Student: One aspartate on this target's surface is met by both an arginine and a serine from the binder's second loop, so charge clearly matters here. The target is an endonuclease/exonuclease/phosphatase family protein from Bacillaceae, and the binder is a nanobody.
Target sequence: MLKILTWNINKGGSLQRINSIGQQINKHSADIVLLSEYWCGDKGVELQKQLSEYGYDYIVTSNGQPKQNHLLFASRYPFDVIPSSYQREKNKERWLEIKLIQQDLHILGIHIPTSQDNKTFG
Starting binder sequence: QVQLVESGGGLVQAGGSLRLSCAASGSIDSINYMGWYRQAPGKQRDFLAVISNEDRPHYADSVKGRFTISRDNAKNTAYLQMNSLKVEDTAVYYCAAVPMSYPQEKYWGQGTQVTVSS

Predicted structure:
């Protein structure tokens, strides 16, 4: 049985919060983790390092600019990244699809904008 | 551009062992993971094993305990040690690699034939 954890980490926050997020992910023992509102940077890199230490060897983030809300998959199992069928280059950081190689299972991560986020989306 | 060259295939008796090698070359900055697949005639290409850049392996259930994957990052080479070979292991064995910079791109070798006789 495949266990998936999803969590909106609201840009991560302090290093203490990053450590807490990492510890909570490890405690849940999910096979696949999908994070939303992931931000690149030193604290994001630290979270990726902790996930790797906990056995999540396969990590990918959505494409986009550094100071945007990205999606991140972290998996204990190998996957391929599937090119997005969503054609808009704008908001590509809100769409991320993987295919688990061993399970032959597709998982699509989407971060749907709020009304405030949508002021420039539409 | 990444090129993969497999070697070490051949004919072996059932119960025997072979070691396959896959050397990666070309414009590689770092490789996320390397893996081994096989394809028997008329069948789909099947996953066998993969090893991450942290040297953690994952195996298909069909080969767990008999096959061991390893890598030498200094040589950009992956190895597949195959023990207790069965006639059903007869196939063309393919190496694959996924670069860190382009995880959407998977590169394949030409394949090496492994034939297990009874």
């Amino acid at each position: 049985m495949l266990k998936i954890l999803t969590w909106n980490i609201n840009k991560g926050g302090s290093l203490q919060r990053i450590n807490s997020i990492g510890q909570q992910i490890n405690k849940h023992s999910a096979d696949i983790v999908l994070l939303s509102e992931y931000w690149c940077g030193d604290k994001g890199v630290e979270l990726q390092k902790q996930l790797s230490e906990y056995g999540y060897d396969y990590i990918v983030t959505s494409n986009g600019q550094p100071k945007q809300n990205h999606l991140l998959f972290a998996s204990r199992y190998p996957f391929d990244v599937i090119p997005s069928s969503y054609q808009r280059e704008k908001n590509k950081e809100r769409w991320l699809e993987i295919k688990l190689i061993q399970q032959d299972l597709h998982i699509l991560g989407i971060h749907i904008p709020t009304s405030q986020d949508n002021k420039t989306f539409g | 551009q990444v090129q993969l060259v497999e070697s070490g295939g051949g004919l072996v008796q059932a119960g025997g062992s072979l070691r396959l090698s896959c050397a990666a070359s070309g414009s590689i900055d770092s490789i996320n993971y390397m893996g081994w697949y096989r394809q028997a005639p008329g069948k789909q290409r099947d996953f066998l094993a993969v090893i991450s850049n942290e040297d953690r392996p994952h195996y298909a259930d069909s080969v767990k305990g008999r096959f061991t994957i390893s890598r030498d990052n200094a040589k950009n080479t992956a190895y597949l040690q195959m023990n207790s070979l069965k006639v059903e292991d007869t196939a063309v064995y393919y190496c694959a690699a996924v670069p860190m910079s382009y995880p959407q791109e998977k590169y394949w070798g030409q394949g090496t034939q492994v034939t297990v006789s009874s």
How does the starting design hold on?

Tutor: That aspartate is the target's Asp57. The binder's Arg56 forms a salt bridge with it, and the binder's Ser52 hydrogen-bonds to it. Nearby, the binder's Tyr33 and His58 lie against the target's Tyr58, while Lys106, in the third loop (CDR3), pairs with the target's Asp80. Numbering simply runs along each chain. Nothing here was tested at the bench: the structures and the effects on binding are all a model's predictions.

Student: Take the mutant with valine in place of Tyr33 in CDR1, plus lysine in place of Ser52 and threonine in place of His58 in CDR2. What is the likely consequence for target engagement?

Tutor: Probably weaker engagement, so the baseline stays. Tyr33 packs on the target's Tyr58 and hydrogen-bonds to the backbone of Phe79. Ser52 hydrogen-bonds to Asp57, and His58 touches the target's Tyr58 and Pro78. The mutant's pose is too uncertain to read new contacts. Valine cannot replace tyrosine's hydrogen bond, which may contribute, but the three mutations were made together and can't be separated.

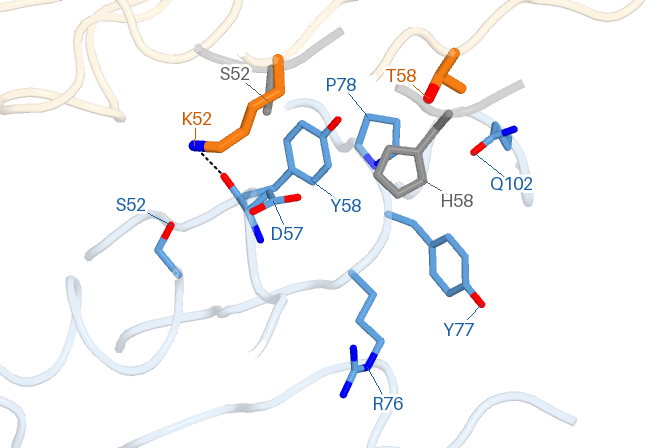
Threonine in place of His58 and lysine in place of Ser52, old side chains gray and new ones orange, near the target's Asp57, Tyr58 and Pro78 in blue. Throughout, dashed lines are the polar contacts of just the one model drawn; the text goes by what most predictions agree on, which may be fewer bonds.

Student: Now glutamine in place of Lys106, in CDR3. Would that mutant outcompete the baseline for the target?

Tutor: Yes, plausibly it would, by the model's prediction, and it becomes the new baseline. Lys106 had a salt bridge with the target's Asp80. Gln106 gives up the charge pairing but still hydrogen-bonds to Asp80, and it adds a hydrogen bond to the backbone of Val81 and packing against that residue. Perhaps an uncharged polar side chain suits this mixed spot better. Contacts shift elsewhere too: the binder's Tyr102 gains a hydrogen bond to the backbone of Gly64, while Tyr59 loses its backbone hydrogen bond to Gln102.

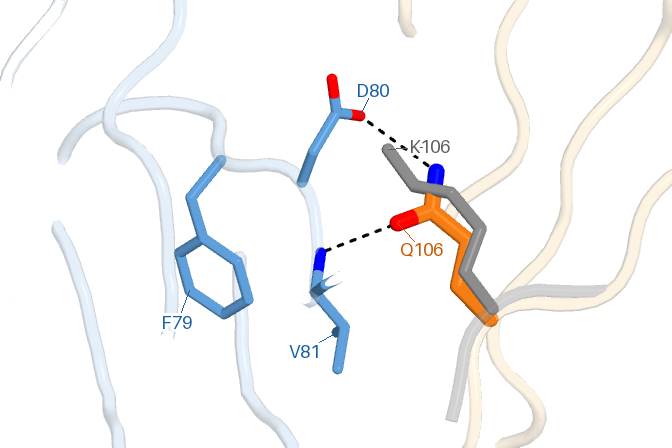
Glutamine in place of Lys106, with the old binder laid onto the new pose, near the target's Phe79, Asp80 and Val81.

Student: What about threonine in place of Pro103, also in CDR3? Does it bind more tightly than the baseline?

Tutor: No, less tightly, the model predicts, so the baseline is kept. Pro103 makes only slight contact with the target's Asn63, and threonine's placement is unreliable. The contacts don't explain the loss. Proline is rigid, so the loop's shape may matter, but that is a guess.

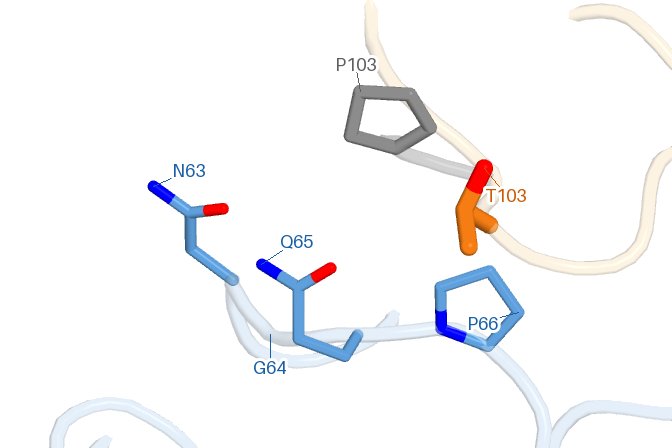
Threonine in place of Pro103, near the target's Asn63, Gly64 and Pro66.

Student: And valine in place of Tyr102, next door? Is that bad news for binding?

Tutor: Yes, predicted binding suffers badly, and the baseline stands. Tyr102 packs on the target's Cys40, Gln65, Pro66 and His70, and hydrogen-bonds to the backbone of Gly64 and Gln65. No dependable pose shows what valine does instead, but it is smaller and has neither an aromatic ring nor a hydroxyl, so it probably can't do both jobs.

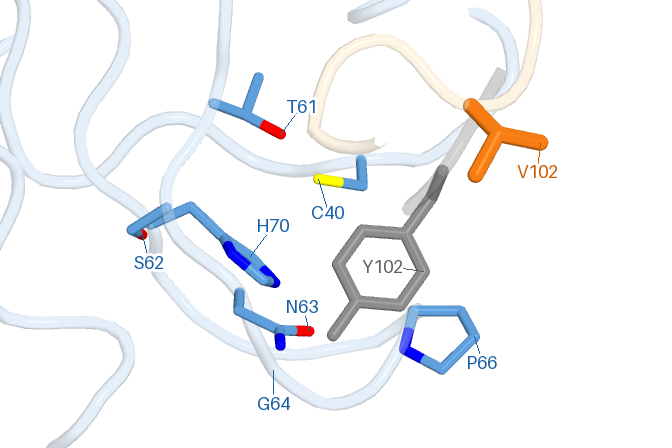
Valine in place of Tyr102, near the target's Cys40, Gly64, Pro66 and His70.

Student: Suppose the ring is kept, with histidine in place of Tyr102. Will that let the binder engage the target more strongly?

Tutor: No, much less strongly, by prediction, and the baseline is unchanged. The same tyrosine contacts are at stake, and again the new pose can't be trusted. Histidine is aromatic and polar, but smaller than tyrosine and without its hydroxyl. An aromatic ring alone therefore seems not to be enough here.

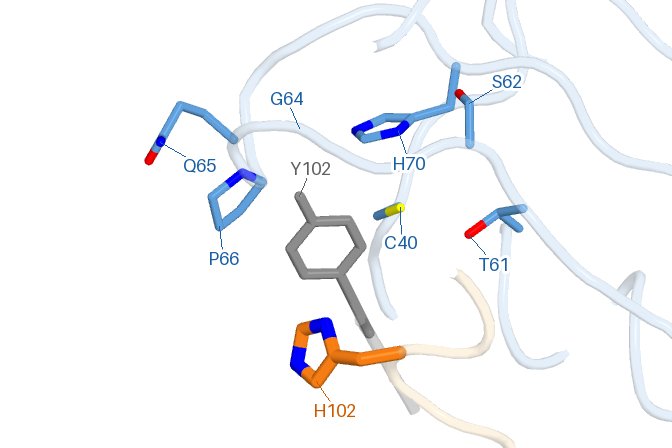
Histidine in place of Tyr102, near the target's Cys40, Gly64, Gln65 and His70.

Student: Moving to CDR1, is there any binding benefit from methionine in place of Asn32?

Tutor: None; it's a predicted liability, and the baseline remains. The side chain of Asn32 hydrogen-bonds to the backbone of the target's Ile59. Methionine's pose is unclear, but its greasy side chain is a poor substitute for asparagine's hydrogen bond, which probably counts against it.

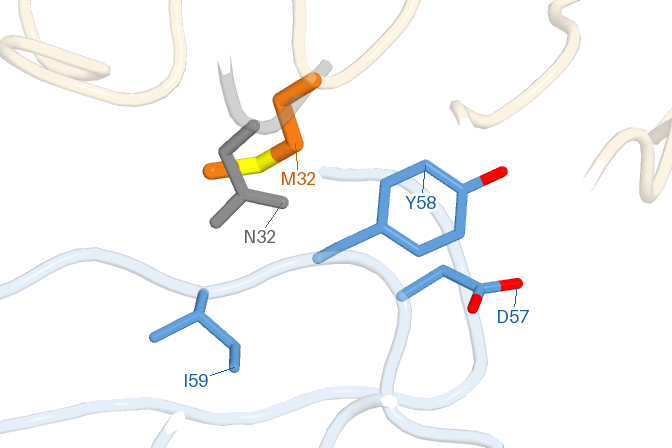
Methionine in place of Asn32, near the target's Asp57, Tyr58 and Ile59.

Student: Back to CDR3: glutamic acid in place of Gln106. What should I expect for target engagement?

Tutor: Probably far weaker engagement, so the baseline holds. Gln106 hydrogen-bonds to the target's Asp80 and to the backbone of Val81. The new pose is unreliable, but glutamate would bring a negative charge to a neighborhood that already has one in Asp80, and repulsion is the likely reason.

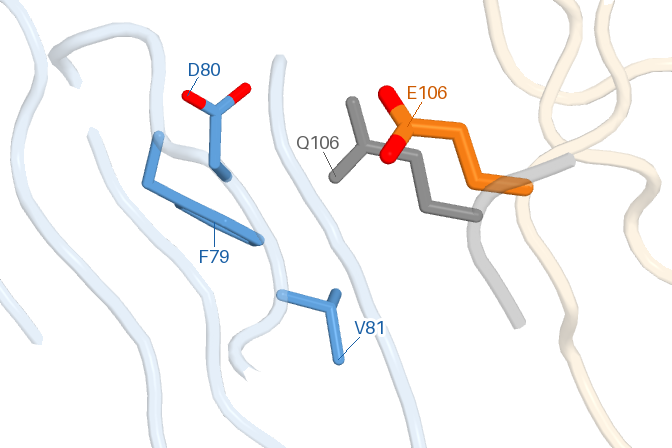
Glutamic acid in place of Gln106, near the target's Phe79, Asp80 and Val81.

Student: Next, a triple mutant: phenylalanine in place of Val50 in CDR2, with serine in place of Val98 and leucine in place of Gln104 in CDR3. Could it outcompete the baseline?

Tutor: Plausibly it would lose, and by a wide margin, so the baseline is retained. Val50 packs on the target's Tyr58 and Pro78. Val98 lightly touches Ile59 and Val60, and Gln104 hydrogen-bonds to Gln48 while packing on Val60 and Thr61. The mutant's own contacts can't be read with confidence. Leucine can't make glutamine's hydrogen bond, which may hurt, but the blame can't be divided among the three.

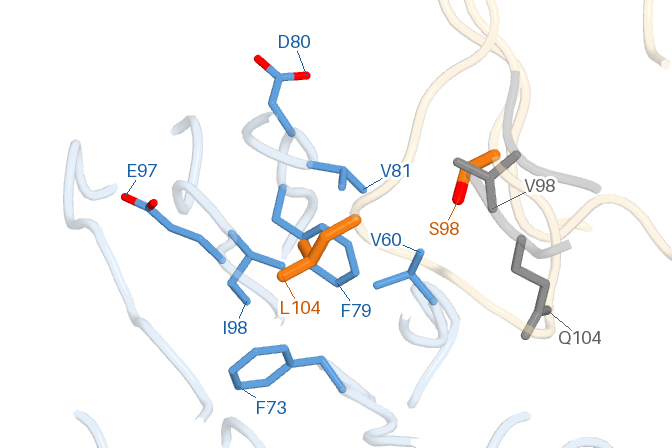
Leucine in place of Gln104 and serine in place of Val98, laid onto the earlier design's pose, near the target's Val60, Asp80 and Val81.

Student: Returning to Asn32, try arginine there. Does that mutant bind more tightly than the baseline?

Tutor: No, less tightly, according to the model, and the baseline stays put. Asn32's hydrogen bond to the backbone of the target's Ile59 is again at risk, with no trustworthy view of the replacement. Arginine can hydrogen-bond too, so its greater size may be the problem.

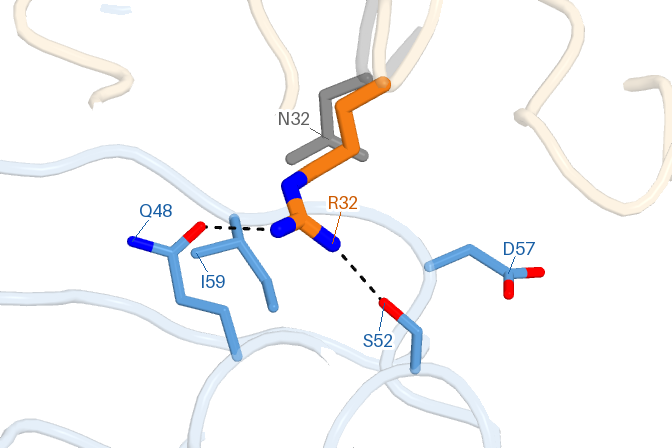
Arginine in place of Asn32, near the target's Gln48, Ser52, Asp57 and Ile59.

Student: Then histidine in place of Asn32: good news or bad for binding?

Tutor: Bad news, in the model's view, and the baseline survives. This time the contacts are readable. His32 packs on the target's Ile59, but the hydrogen bond to that residue's backbone is gone. The binder's Gln104 also loses its hydrogen bond to Gln48. Packing on Ile59 apparently doesn't make up for the lost polar contacts.

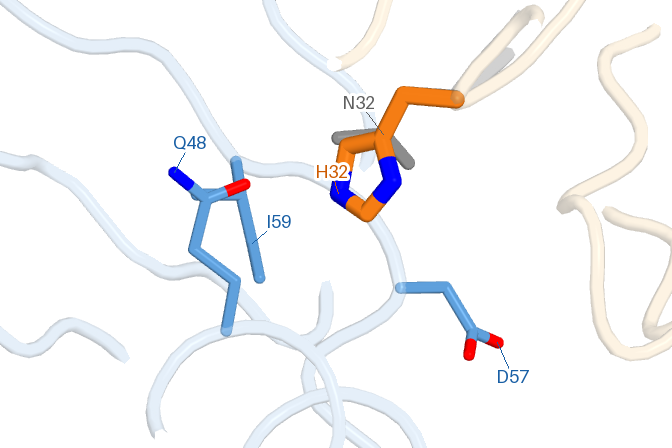
Histidine in place of Asn32, near the target's Gln48, Asp57 and Ile59.

Student: In CDR2, combine threonine in place of Ser52, tyrosine in place of His58 and leucine in place of Tyr59. Will the binder engage more strongly?

Tutor: No, less strongly, the model expects, so the baseline carries on. Ser52 hydrogen-bonds to the target's Asp57, His58 hydrogen-bonds to Tyr58 and packs on it and Pro78, and Tyr59 makes only faint contact with Gln102. The new arrangement is unresolved. Added bulk at positions 52 and 58 may disturb a close fit, though the set doesn't show which mutation matters.

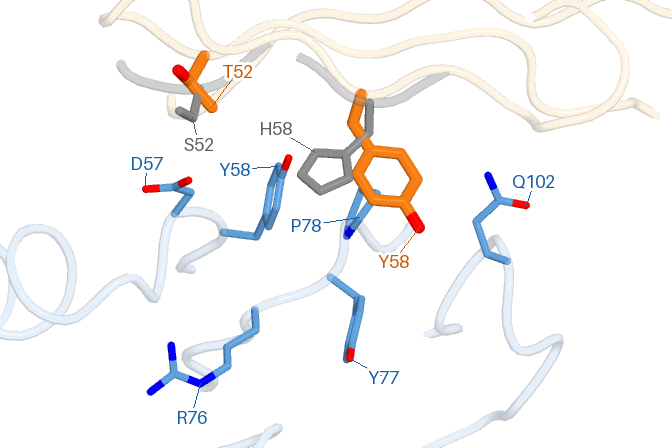
Tyrosine in place of His58 and threonine in place of Ser52, near the target's Asp57, Tyr58 and Pro78.

Student: Is there any benefit from proline in place of Arg56, phenylalanine in place of Tyr59 and arginine in place of Tyr102, all together?

Tutor: None; the model predicts a heavy liability, and the baseline is untouched. Arg56 has the salt bridge with the target's Asp57, which uncharged proline can't make. Tyr102 has its packing and backbone hydrogen bonds around Gly64 to Pro66. Either loss could matter, but the mutations aren't isolated and the new pose is doubtful.

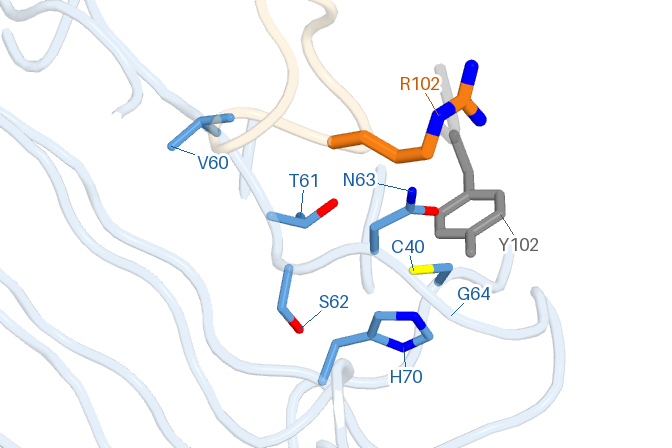
Arginine in place of Tyr102, laid onto the earlier design's pose, near the target's Cys40, Asn63, Gly64 and His70.

Student: Now tyrosine in place of Asn53, in CDR2. What is the likely consequence for engagement?

Tutor: Probably stronger engagement, making this mutant the new baseline. Curiously, Asn53 hydrogen-bonds to the target's Ser52, whereas Tyr53 shows no lasting contact with the target. The contacts therefore don't explain the predicted gain.

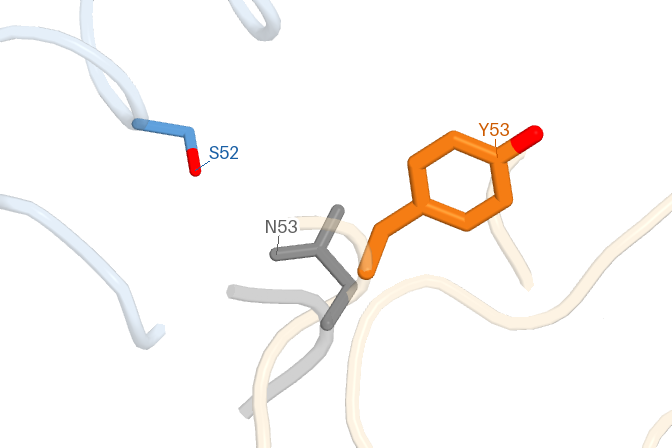
Tyrosine in place of Asn53, near the target's Ser52.

Student: Another triple: isoleucine in place of Ser30 in CDR1, asparagine in place of His58 in CDR2 and glycine in place of Gln104 in CDR3. Would it outcompete the baseline?

Tutor: Yes, plausibly, on the model's ranking, and it takes over as the baseline. Ile30 lightly touches the target's Val45 and Lys49, where Ser30 had no steady contact. Asn58 keeps the packing on Pro78, drops that on Tyr58 and gains a hydrogen bond to Gln102. Gly104 gives up glutamine's hydrogen bond to Gln48, but the backbone of the binder's Met100 now bonds to Gln48. That exchange may soften the loss; the gain belongs to the trio, not to any one member.

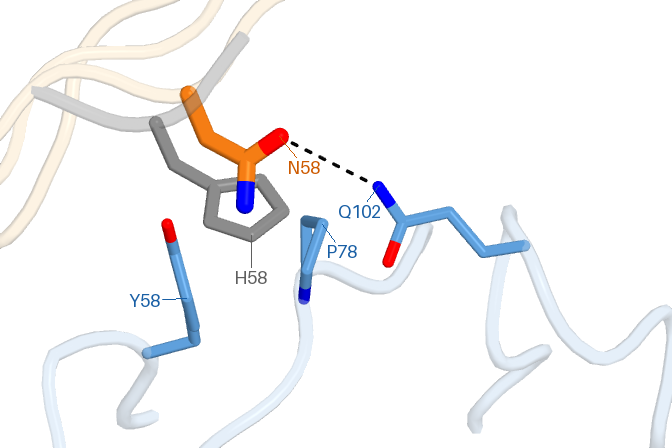
Asparagine in place of His58, near the target's Tyr58, Pro78 and Gln102.

Student: What if arginine goes in place of Tyr53? Does it bind more tightly than the baseline?

Tutor: No, just as tightly, by prediction, so the baseline is kept. Tyr53 only grazes the target's Lys49 and Ser52, and Arg53 has no steady contact. With so little contact either way, a near tie is unsurprising.

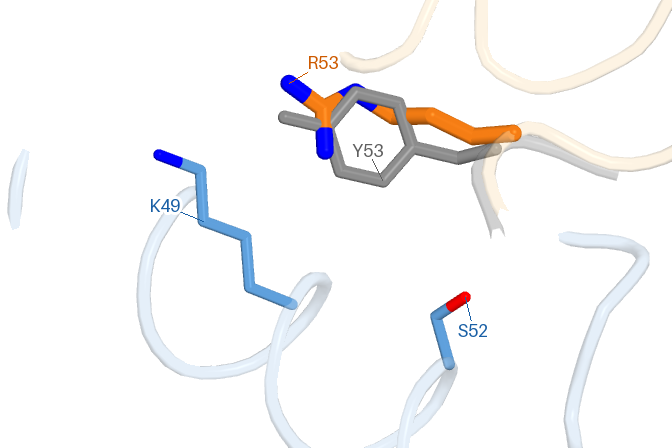
Arginine in place of Tyr53, near the target's Lys49 and Ser52.

Student: And tryptophan in place of the binder's Ser52: is that bad news?

Tutor: Yes, predicted binding drops sharply, and the baseline stays. Ser52 is small and packs on the target's Asp57. Tryptophan's pose isn't dependable, but so large a side chain probably doesn't fit where serine did.

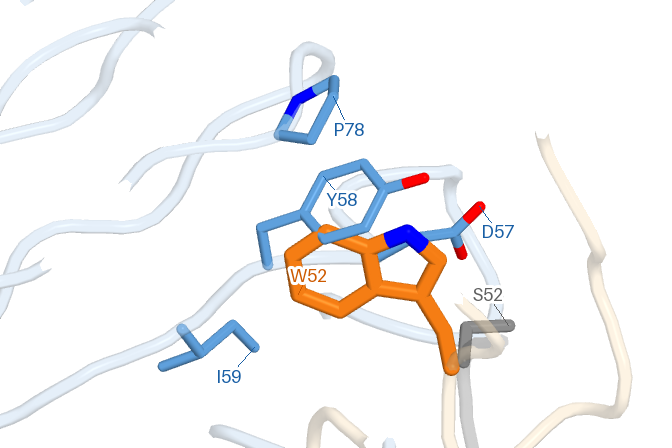
Tryptophan in place of Ser52, laid onto the earlier design's pose, near the target's Asp57, Tyr58 and Pro78.

Student: Try proline in place of Gly104, in CDR3. Will engagement be stronger?

Tutor: No, less strong, the model says, and the baseline persists. Gly104 only brushes the target's Val60 and Thr61, while Pro104 packs on Thr61 and Asn63. More contact, yet a worse prediction, so the contacts don't explain it. Proline's rigidity may strain the loop.

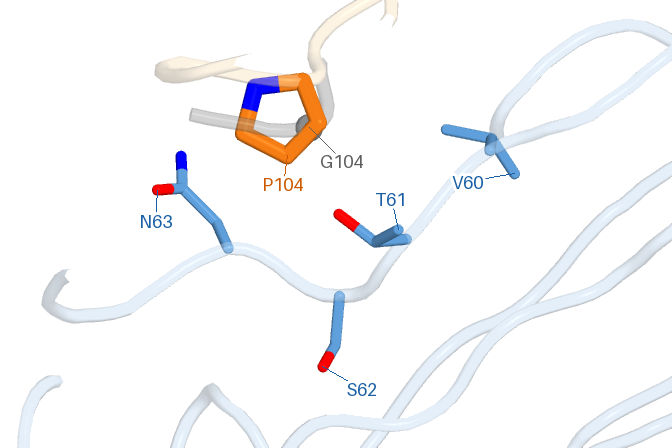
Proline in place of Gly104, near the target's Val60, Thr61 and Asn63.

Student: How about leucine in place of Glu54, in CDR2? Any benefit?

Tutor: Yes, a predicted benefit, and this mutant becomes the baseline. Glu54 packs on the target's Ser52 but sits close to Glu53, which has the same negative charge. Leu54 packs on both residues, and the binder's Tyr53 now packs on Lys49. Removing the like charge is the probable reason.

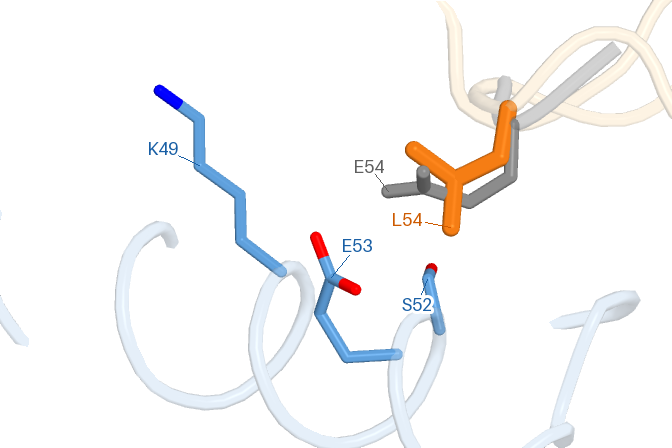
Leucine in place of Glu54, near the target's Lys49, Ser52 and Glu53.

Student: So where does that leave us?

Tutor: That leucine mutant is the overall best, predicted to bind far better than the starting design. It combines Ile30, Tyr53, Leu54, Asn58, Gly104 and Gln106.
Final binder sequence: QVQLVESGGGLVQAGGSLRLSCAASGSIDIINYMGWYRQAPGKQRDFLAVISYLDRPNYADSVKGRFTISRDNAKNTAYLQMNSLKVEDTAVYYCAAVPMSYPGEQYWGQGTQVTVSS

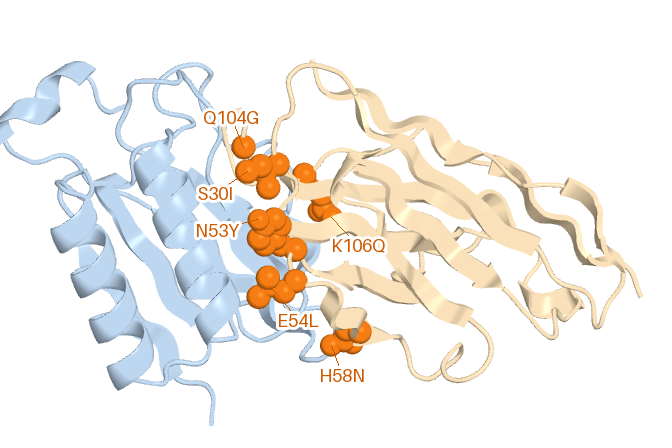
The whole final complex, target pale blue and binder pale orange, with side chains that differ from the start as orange spheres.

Student: What does this target want from a binder, then?

Tutor: The predictions favor matching each patch with its own chemistry. In CDR3, they favor keeping Tyr102, whose ring and hydroxyl serve the stretch from Gly64 to Pro66; valine and histidine each did far worse alone. At position 106, near the target's Asp80, they favor neutral, polar glutamine over lysine, and strongly disfavor glutamate. Pro103 is best left alone, and proline is best avoided at position 104. Glycine there is acceptable, though its own contribution is unproven.

In CDR1, the predictions favor Asn32, which reaches the backbone of the target's Ile59; methionine, arginine and histidine all ranked lower. Tyr33 looks useful for its contacts with Tyr58 and Phe79, but it was changed only alongside other residues.

In CDR2, they favor a small residue at position 52, beside the target's Asp57, and clearly not tryptophan. Arg56 is worth keeping for its salt bridge with that aspartate, although no mutant tested it alone. Position 54 favors a greasy side chain over a negative one near the target's Glu53. Position 53 is tolerant: tyrosine ranked above asparagine, and arginine about matched tyrosine. Asn58 works within its winning trio, but its separate effect remains unknown.